The target is the archaeal large ribosomal subunit protein eL18.

Target sequence: MARKKRVNQALYDASIKLRILGKKGGGKIWTVLADMLLLPKRRRVCVNVLKINRETSPGETVAVAGKVLGNGSIDHPVTVSAYSFSSAARRKILDAGGRCISLEELAKENPKGSNIRVIR

Starting binder: MKRRYLRRMRRRLRAARRMRSSKNGGWPRHVAEFLRRQIRRVERASDEEARRIFRRVRRILRDLVGDFERDGDDSPDLRRLRRLVDEPEQ

Here is the predicted structure of the unmutated complex.
């Protein structure tokens, strides 16, 4: 097995899909999120549900170019789009009446990227 | 075995490069860059890894084409890409 760092293929695939979708649909947010997915490991985005709860109102849509973790609580419905969700995070978001979707699913629903909050 | 995958991927790359780029940084240019990178990976890969890369690339492109078609794109460029990515695996 090679000693050199390997490109995370799944992460690269997610990034390139977002970039192509964003260029086709015209939403610059998707290219921004695509770039954020490829940040070096120490700078990759990781957000707990506590922060999402604090920074959103009911019915908002958020995008996280990284992983959503389950620390804290969320007490209102939010559509949360992310690269991945811990099982605890997914459960808490769904229990609050929200939705968990991938970044490419959100880009397909909202190609222009209007009314999306990016949380880091 | 991977020679066939390379031949097919290079055909897709040439097709993507011929597509009309609309506006700065049009989506076909990014498809071409994606394909070029994956071709380099296949060139260095074992036959088994090459098959995995080829299948993964095909799935990604078919998914994207399908999305664009559902959004109403019926351009000749998109139809050409559809034909190329729908060719059966041999």
């Amino acid at each position: 097995m090679a000693r050199k760092k390997r490109v995370n293929q799944a992460l690269y695939d997610a990034s390139i899909k977002l970039r192509i979708l964003g260029k086709k649909g015209g939403g610059k947010i998707w290219t921004v999120l695509a770039d954020m997915l490829l940040l070096p490991k120490r700078r990759r985005v990781c957000v707990n549900v506590l922060k999402i709860n604090r920074e959103t109102s009911p019915g908002e849509t958020v995008a996280v170019a990284g992983k959503v973790l389950g620390n804290g609580s969320i007490d209102h419905p939010v559509t949360v789009s992310a690269y991945s969700f811990s099982s605890a995070a997914r459960r808490k978001i769904l229990d609050a009446g929200g939705r968990c979707i991938s970044l490419e699913e959100l880009a397909k629903e909202n190609p222009k990227g209007s009314n999306i909050r990016v949380i880091r | 075995m991977k020679r066939r995958y390379l031949r097919r991927m290079r055909r897709r790359l040439r097709a993507a490069r011929r597509m009309r780029s609309s506006k700065n940084g049009g989506w076909p240019r990014h498809v071409a860059e994606f394909l070029r990178r994956q071709i380099r990976r296949v060139e260095r890969a074992s036959d088994e890894e090459a098959r995995r890369i080829f299948r993964r690339v095909r799935r990604i492109l078919r998914d994207l084409v399908g999305d664009f078609e559902r959004d109403g794109d019926d351009s000749p460029d998109l139809r050409r890409l559809r034909r190329l990515v729908d060719e059966p695996e041999q």

All structures and effects on binding described here are computed predictions, not laboratory measurements.

## Variant 1

The starting binder, the initial reference, receives His30Trp, Phe34Tyr and Leu64Phe. His30 lies against target Arg19 and Lys23, Phe34 against target Tyr12 and Ile16, and Leu64 against target Ile20 and Leu21. The variant greatly underperforms in silico and has no reliable placement. Every replacement is larger, so crowding is plausible, though none can be blamed individually.

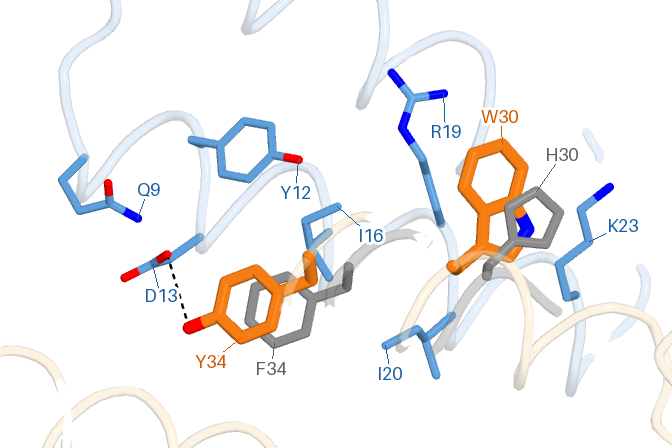
His30Trp and Phe34Tyr, with old side chains gray and new ones orange, beside target Tyr12, Ile16, Arg19 and Lys23 in blue. These views use one predicted model apiece and draw its polar contacts as dashes; a bond that most other predictions lack is treated as absent in the text.

## Variant 2

Gly25Leu, Leu64Tyr and Asp73Trp replace a loop glycine with no steady partner, the leucine against target Ile20 and Leu21, and an aspartate salt-bridged to target Lys24. A much weaker binder is expected, and its position is uncertain. The lost charge pair or a bulky phenol among aliphatic neighbours could be responsible.

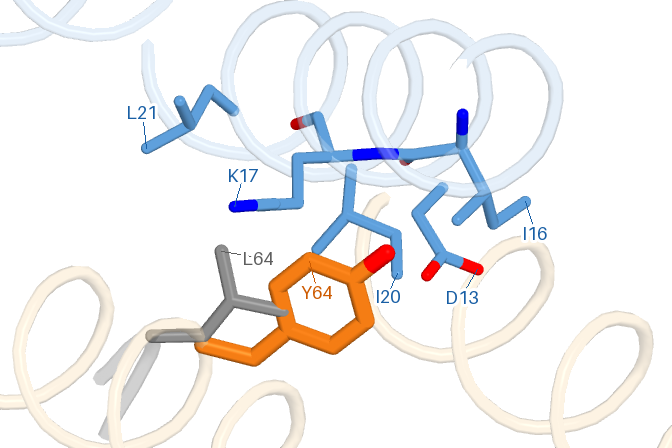
Leu64Tyr, superimposed on the reference pose, near target Lys17, Ile20 and Leu21.

## Variant 3

Leu64Ile, Asp67Gln and Phe68Tyr all fall in the binder's third helix. Leu64 and Phe68 share target Ile20, while Asp67 pairs with target Lys108. The set is predicted to weaken binding sharply, leaving no dependable pose. Although conservative, the substitutions alter branching, remove a charge and add a hydroxyl, which together may spoil a close fit.

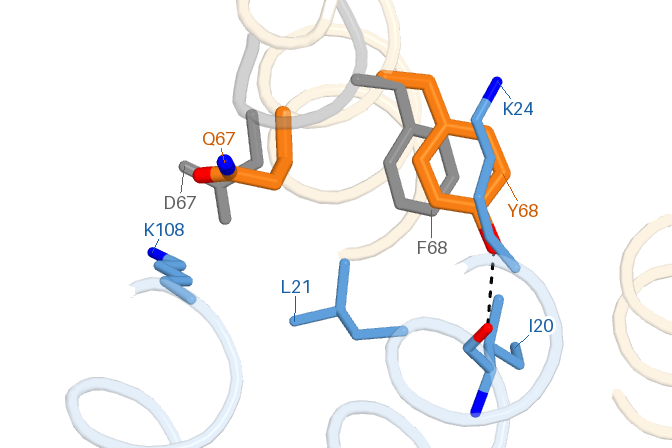
Phe68Tyr and Asp67Gln with target Ile20, Leu21, Lys24 and Lys108.

## Variant 4

Arg56Ala removes the salt-bridge partner of target Asp13, Leu64Glu changes the residue facing target Ile20 and Leu21, and Asp73Glu lengthens the partner of target Lys24. The result is far inferior by the score, with no convincing complex. Burying a carboxylate against hydrocarbon is generally costly and may compound the loss of the arginine.

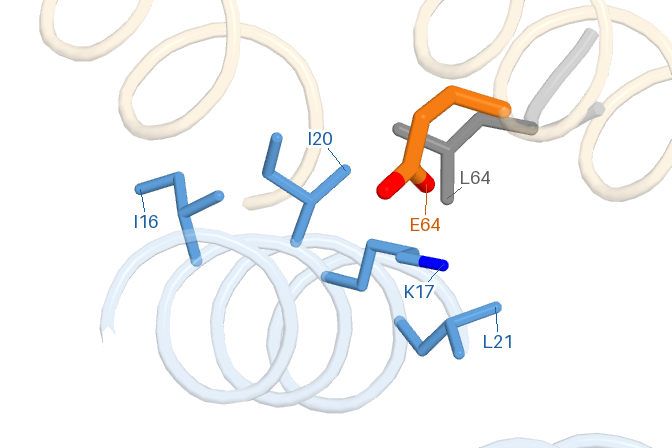
Leu64Glu, overlaid on the reference pose, among target Ile16, Lys17, Ile20 and Leu21.

## Variant 5

This variant combines Ile60Leu, Asp63Ser and Leu64Ser. Ile60 rests on target Asp13 and Lys17, Asp63 grazes target Lys108, and Leu64 covers target Ile20 and Leu21. The modelled interaction gets much weaker, and no contacts can be assigned with confidence. Serine probably offers too little nonpolar surface at position 64, though its effect is not isolated.

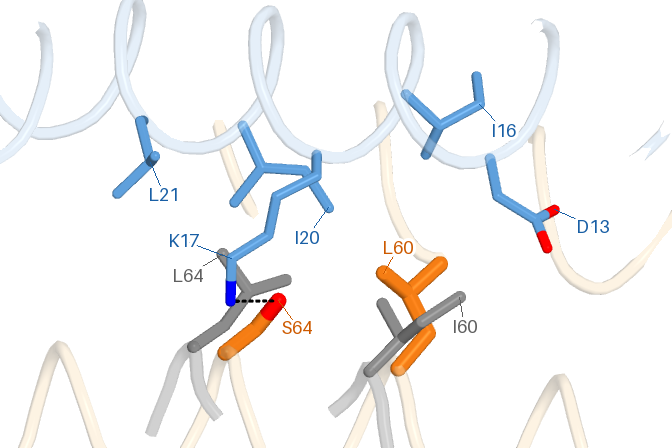
Ile60Leu and Leu64Ser opposite target Asp13, Lys17, Ile20 and Leu21.

## Variant 6

Next come Gly25Glu, Arg37Lys and Arg56Tyr. Gly25 has no regular contact, Arg37 brushes target Tyr12, and Arg56 lies along target Gln9 while pairing with target Asp13. This design underperforms heavily in silico and finds no settled orientation. Tyrosine cannot reproduce the salt bridge, which may account for part of the decline.

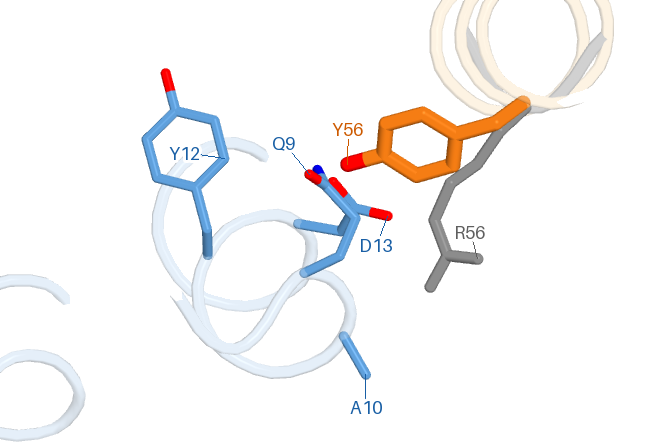
Arg56Tyr, placed on the reference pose, near target Gln9, Tyr12 and Asp13.

## Variant 7

Asn24Phe, Phe34Asn and Asp63Ser change a binder loop residue with no stable contact, the ring on target Tyr12 and Ile16, and a marginal neighbour of target Lys108. Predicted binding is far weaker, and the pose is unresolved. The likeliest cause is the exchange of a contacting ring for a small polar amide.

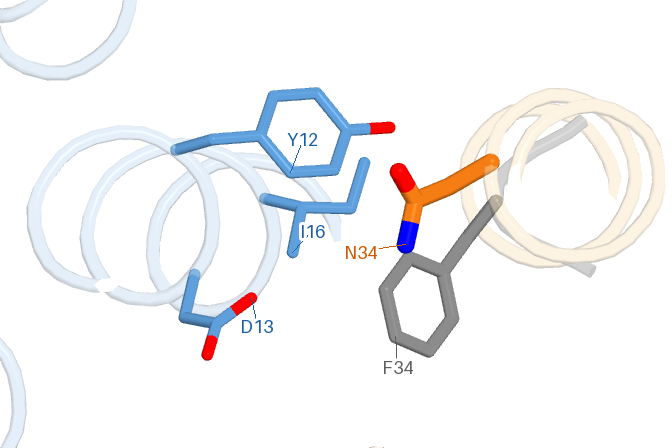
Phe34Asn, superimposed on the reference pose, with target Tyr12, Asp13 and Ile16.

## Variant 8

His30Asp alone alters the second-helix residue lying against target Arg19 and Lys23. The variant outperforms the starting binder in silico and becomes the reference. Asp30 keeps both neighbours and forms a salt bridge with Lys23, although binder Asp67 loses its bridge to target Lys108. A carboxylate evidently suits this basic patch better than a largely neutral histidine.

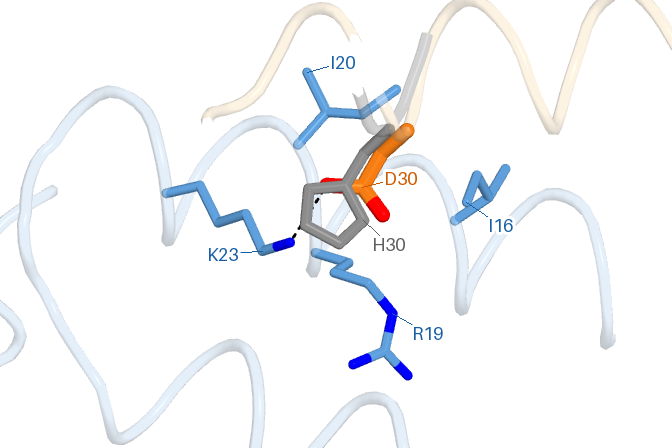
His30Asp beside target Arg19, Ile20 and Lys23.

## Variant 9

Gly25Ser and Gly26Asp replace loop residues that skim target Lys23, and Asp30Leu replaces that lysine's salt-bridge partner. The combination is expected to be a much weaker binder. Ser25 hydrogen-bonds to the Lys23 backbone, Asp26 finds no lasting partner, and Leu30 touches target Arg19, Ile20 and Lys23. Target Lys108 also trades its bridge to binder Asp63 for one to Asp67. Losing the charge at position 30, or the glycines' backbone freedom, may outweigh the new contacts.

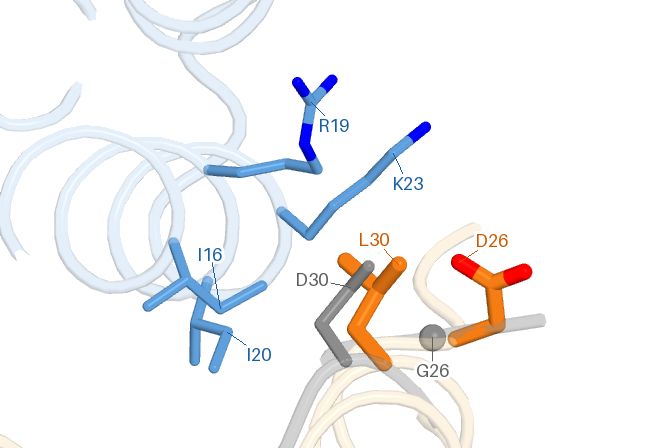
Asp30Leu and Gly26Asp with target Arg19, Ile20 and Lys23.

## Variant 10

Gly26Asp, at the edge of target Lys23, now accompanies Asp63Thr and Phe68Lys. In the reference, Asp63 pairs with target Lys108 close to target Glu104, and Phe68 covers target Ile20 and Lys24. The modelled interaction weakens greatly. The binder adopts a different pose, in which Asp26 pairs with target Arg42 and neither Thr63 nor Lys68 holds a contact. A lysine may be unwelcome on the nonpolar and basic surface that the ring vacates.

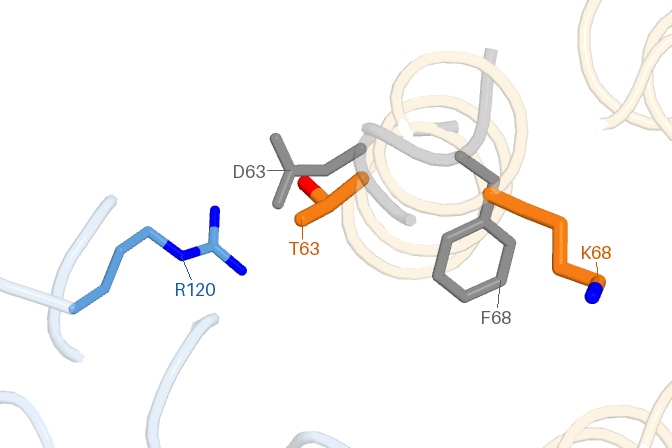
Phe68Lys and Asp63Thr, with the reference binder overlaid on the new pose and target Arg120 drawn.

## Variant 11

The substitutions are Asn24Glu, Phe34Tyr and Asp67Ala. Binder Asn24 has no steady partner, Phe34 touches target Ile16, and Asp67 leans on target Lys108. The variant is superior by the score, and all three pass into the new reference. Tyr34 reaches target Tyr12 as well as Ile16, Ala67 stays against Lys108, and Glu24 remains unengaged. Broader aromatic contact may help, but the credit cannot be divided. Tyrosine at position 34 now seems unlikely to explain variant 1 by itself.

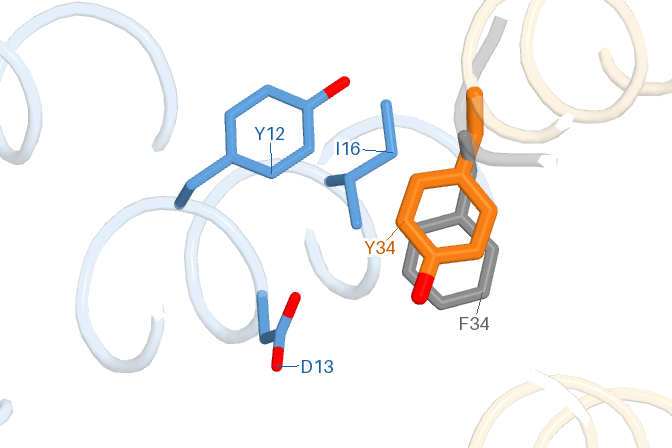
Phe34Tyr against target Tyr12, Asp13 and Ile16.

## Variant 12

Tyr34Ile, Arg56Asp and Phe68Arg affect the binder's contacts with target Tyr12 and Ile16, with Asp13, and with Ile20 and Lys24, respectively. Together they are predicted to weaken binding severely, and no trustworthy pose emerges. Besides removing two rings, they would set an acid by Asp13 and a base by Lys24, so repulsion probably contributes.

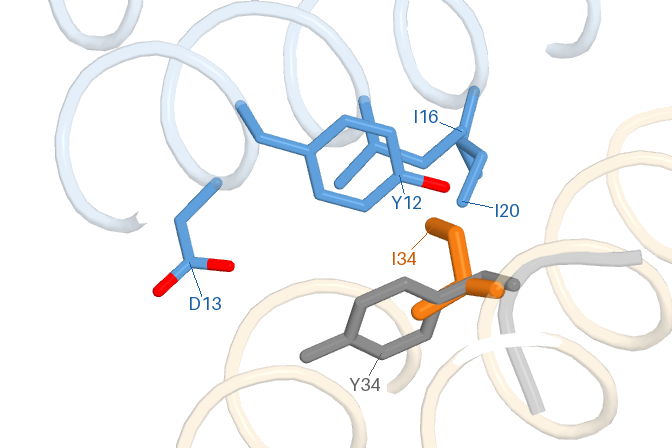
Tyr34Ile, overlaid on the reference pose, near target Tyr12, Ile16 and Ile20.

## Variant 13

Val31Leu, Arg41Phe and Asp63Phe are made together. Val31 touches target Ile20, Arg41 hydrogen-bonds to target Gln9, and Asp63 bridges to target Lys108 near the like-charged target Glu104. The modelled interaction gets stronger, making this variant the reference.

Leu31 remains on Ile20, Phe41 meets target Arg6, and Phe63 spreads across target Lys17, Leu21, Glu104 and Lys108. Binder Arg70 gains a hydrogen bond to the Lys108 backbone, and binder Arg56 settles against Gln9. The ring at position 63 plausibly relieves repulsion while covering the hydrocarbon stems of charged residues, although its contribution is not isolated.

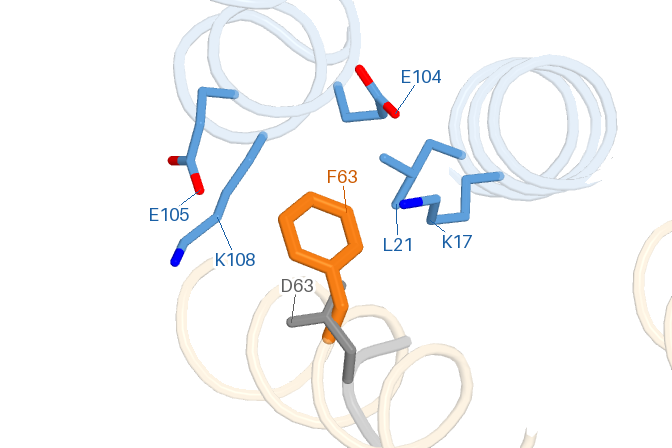
Asp63Phe amid target Lys17, Leu21, Glu104 and Lys108.

## Variant 14

Arg56Ile changes only the residue that lies on target Gln9 and pairs with target Asp13. The variant underperforms in silico, so the arginine stays. Ile56 scarcely reaches Asp13, suggesting that this position benefits from length and positive charge.

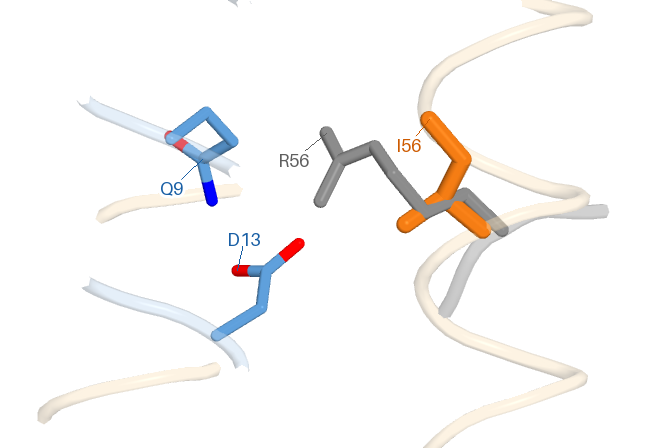
Arg56Ile near target Gln9 and Asp13.

## Variant 15

Ile60Asn puts an amide where isoleucine rests on target Asp13 and Lys17. Predicted binding is essentially unchanged, and the reference keeps Ile60. Asn60 touches and hydrogen-bonds to both residues, while binder Phe63 exchanges target Leu21 for Glu105 and binder Asp30 reaches target Ile20. The hydrogen bonds may only repay the cost of stripping water from the amide.

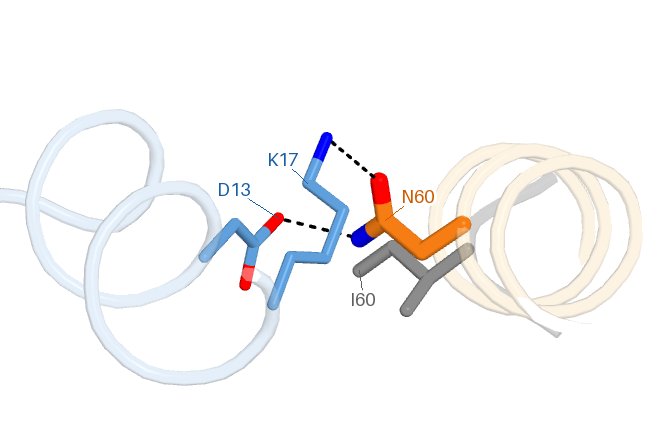
Ile60Asn with target Asp13 and Lys17.

## Variant 16

Trp27Pro, Arg37His and Phe63Asp replace the indole on target Ile20 and Lys24, a glancing contact with target Tyr12, and the ring spanning target Lys17, Leu21, Glu104 and Lys108. The variant is far inferior by the score.

Pro27 touches target Lys23 and Lys24, His37 has no steady partner, and Asp63 pairs with Lys17 but sits near the acidic Glu104. Despite new hydrogen bonds elsewhere, binder Leu64 and Phe68 both lose target Leu21. Reduced nonpolar coverage is a likely cause, and proline may also disturb the second helix.

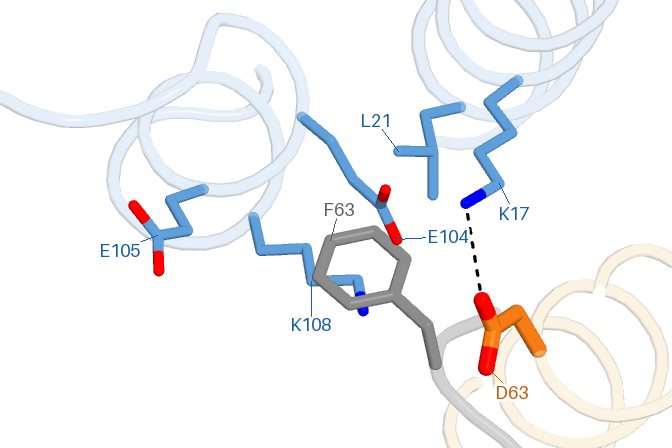
Phe63Asp among target Lys17, Leu21, Glu104 and Lys108.

## What the target favors

Variant 13 is the best design and is expected to be a much stronger binder than the start. It carries Asn24Glu, His30Asp, Val31Leu, Phe34Tyr, Arg41Phe, Asp63Phe and Asp67Ala.

Final binder: MKRRYLRRMRRRLRAARRMRSSKEGGWPRDLAEYLRRQIRFVERASDEEARRIFRRVRRILRFLVGAFERDGDDSPDLRRLRRLVDEPEQ

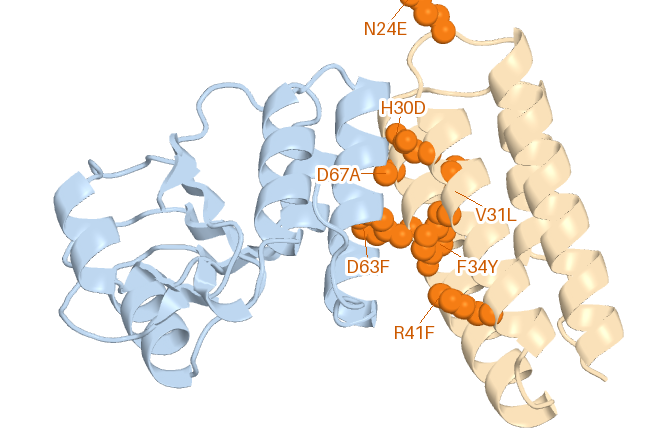
The final complex, with the target pale blue, the binder pale orange and side chains that differ from the start as orange spheres.

The predictions favor a nonpolar centre, with binder Trp27, Leu31, Leu64 and Phe68 gathered around target Ile20. Aromatic residues extend it: Tyr34 covers target Tyr12 and Ile16 and hydrogen-bonds to target Asp13, Phe41 meets target Arg6, and Phe63 reaches from target Leu21 to Lys108.

Around this centre they favor complementary charges: an acid at binder position 30 for target Lys23 and arginine at 56 for target Asp13, each supported by a single substitution. Binder Asp73 likewise pairs with target Lys24, and position 60 accepts isoleucine or asparagine.

The predictions argue against removing these salt bridges, giving up the ring at 34, or putting a positive charge at 68. Leu64 is also best retained, since every variant that replaces it loses a reliable pose, although each carries other substitutions too.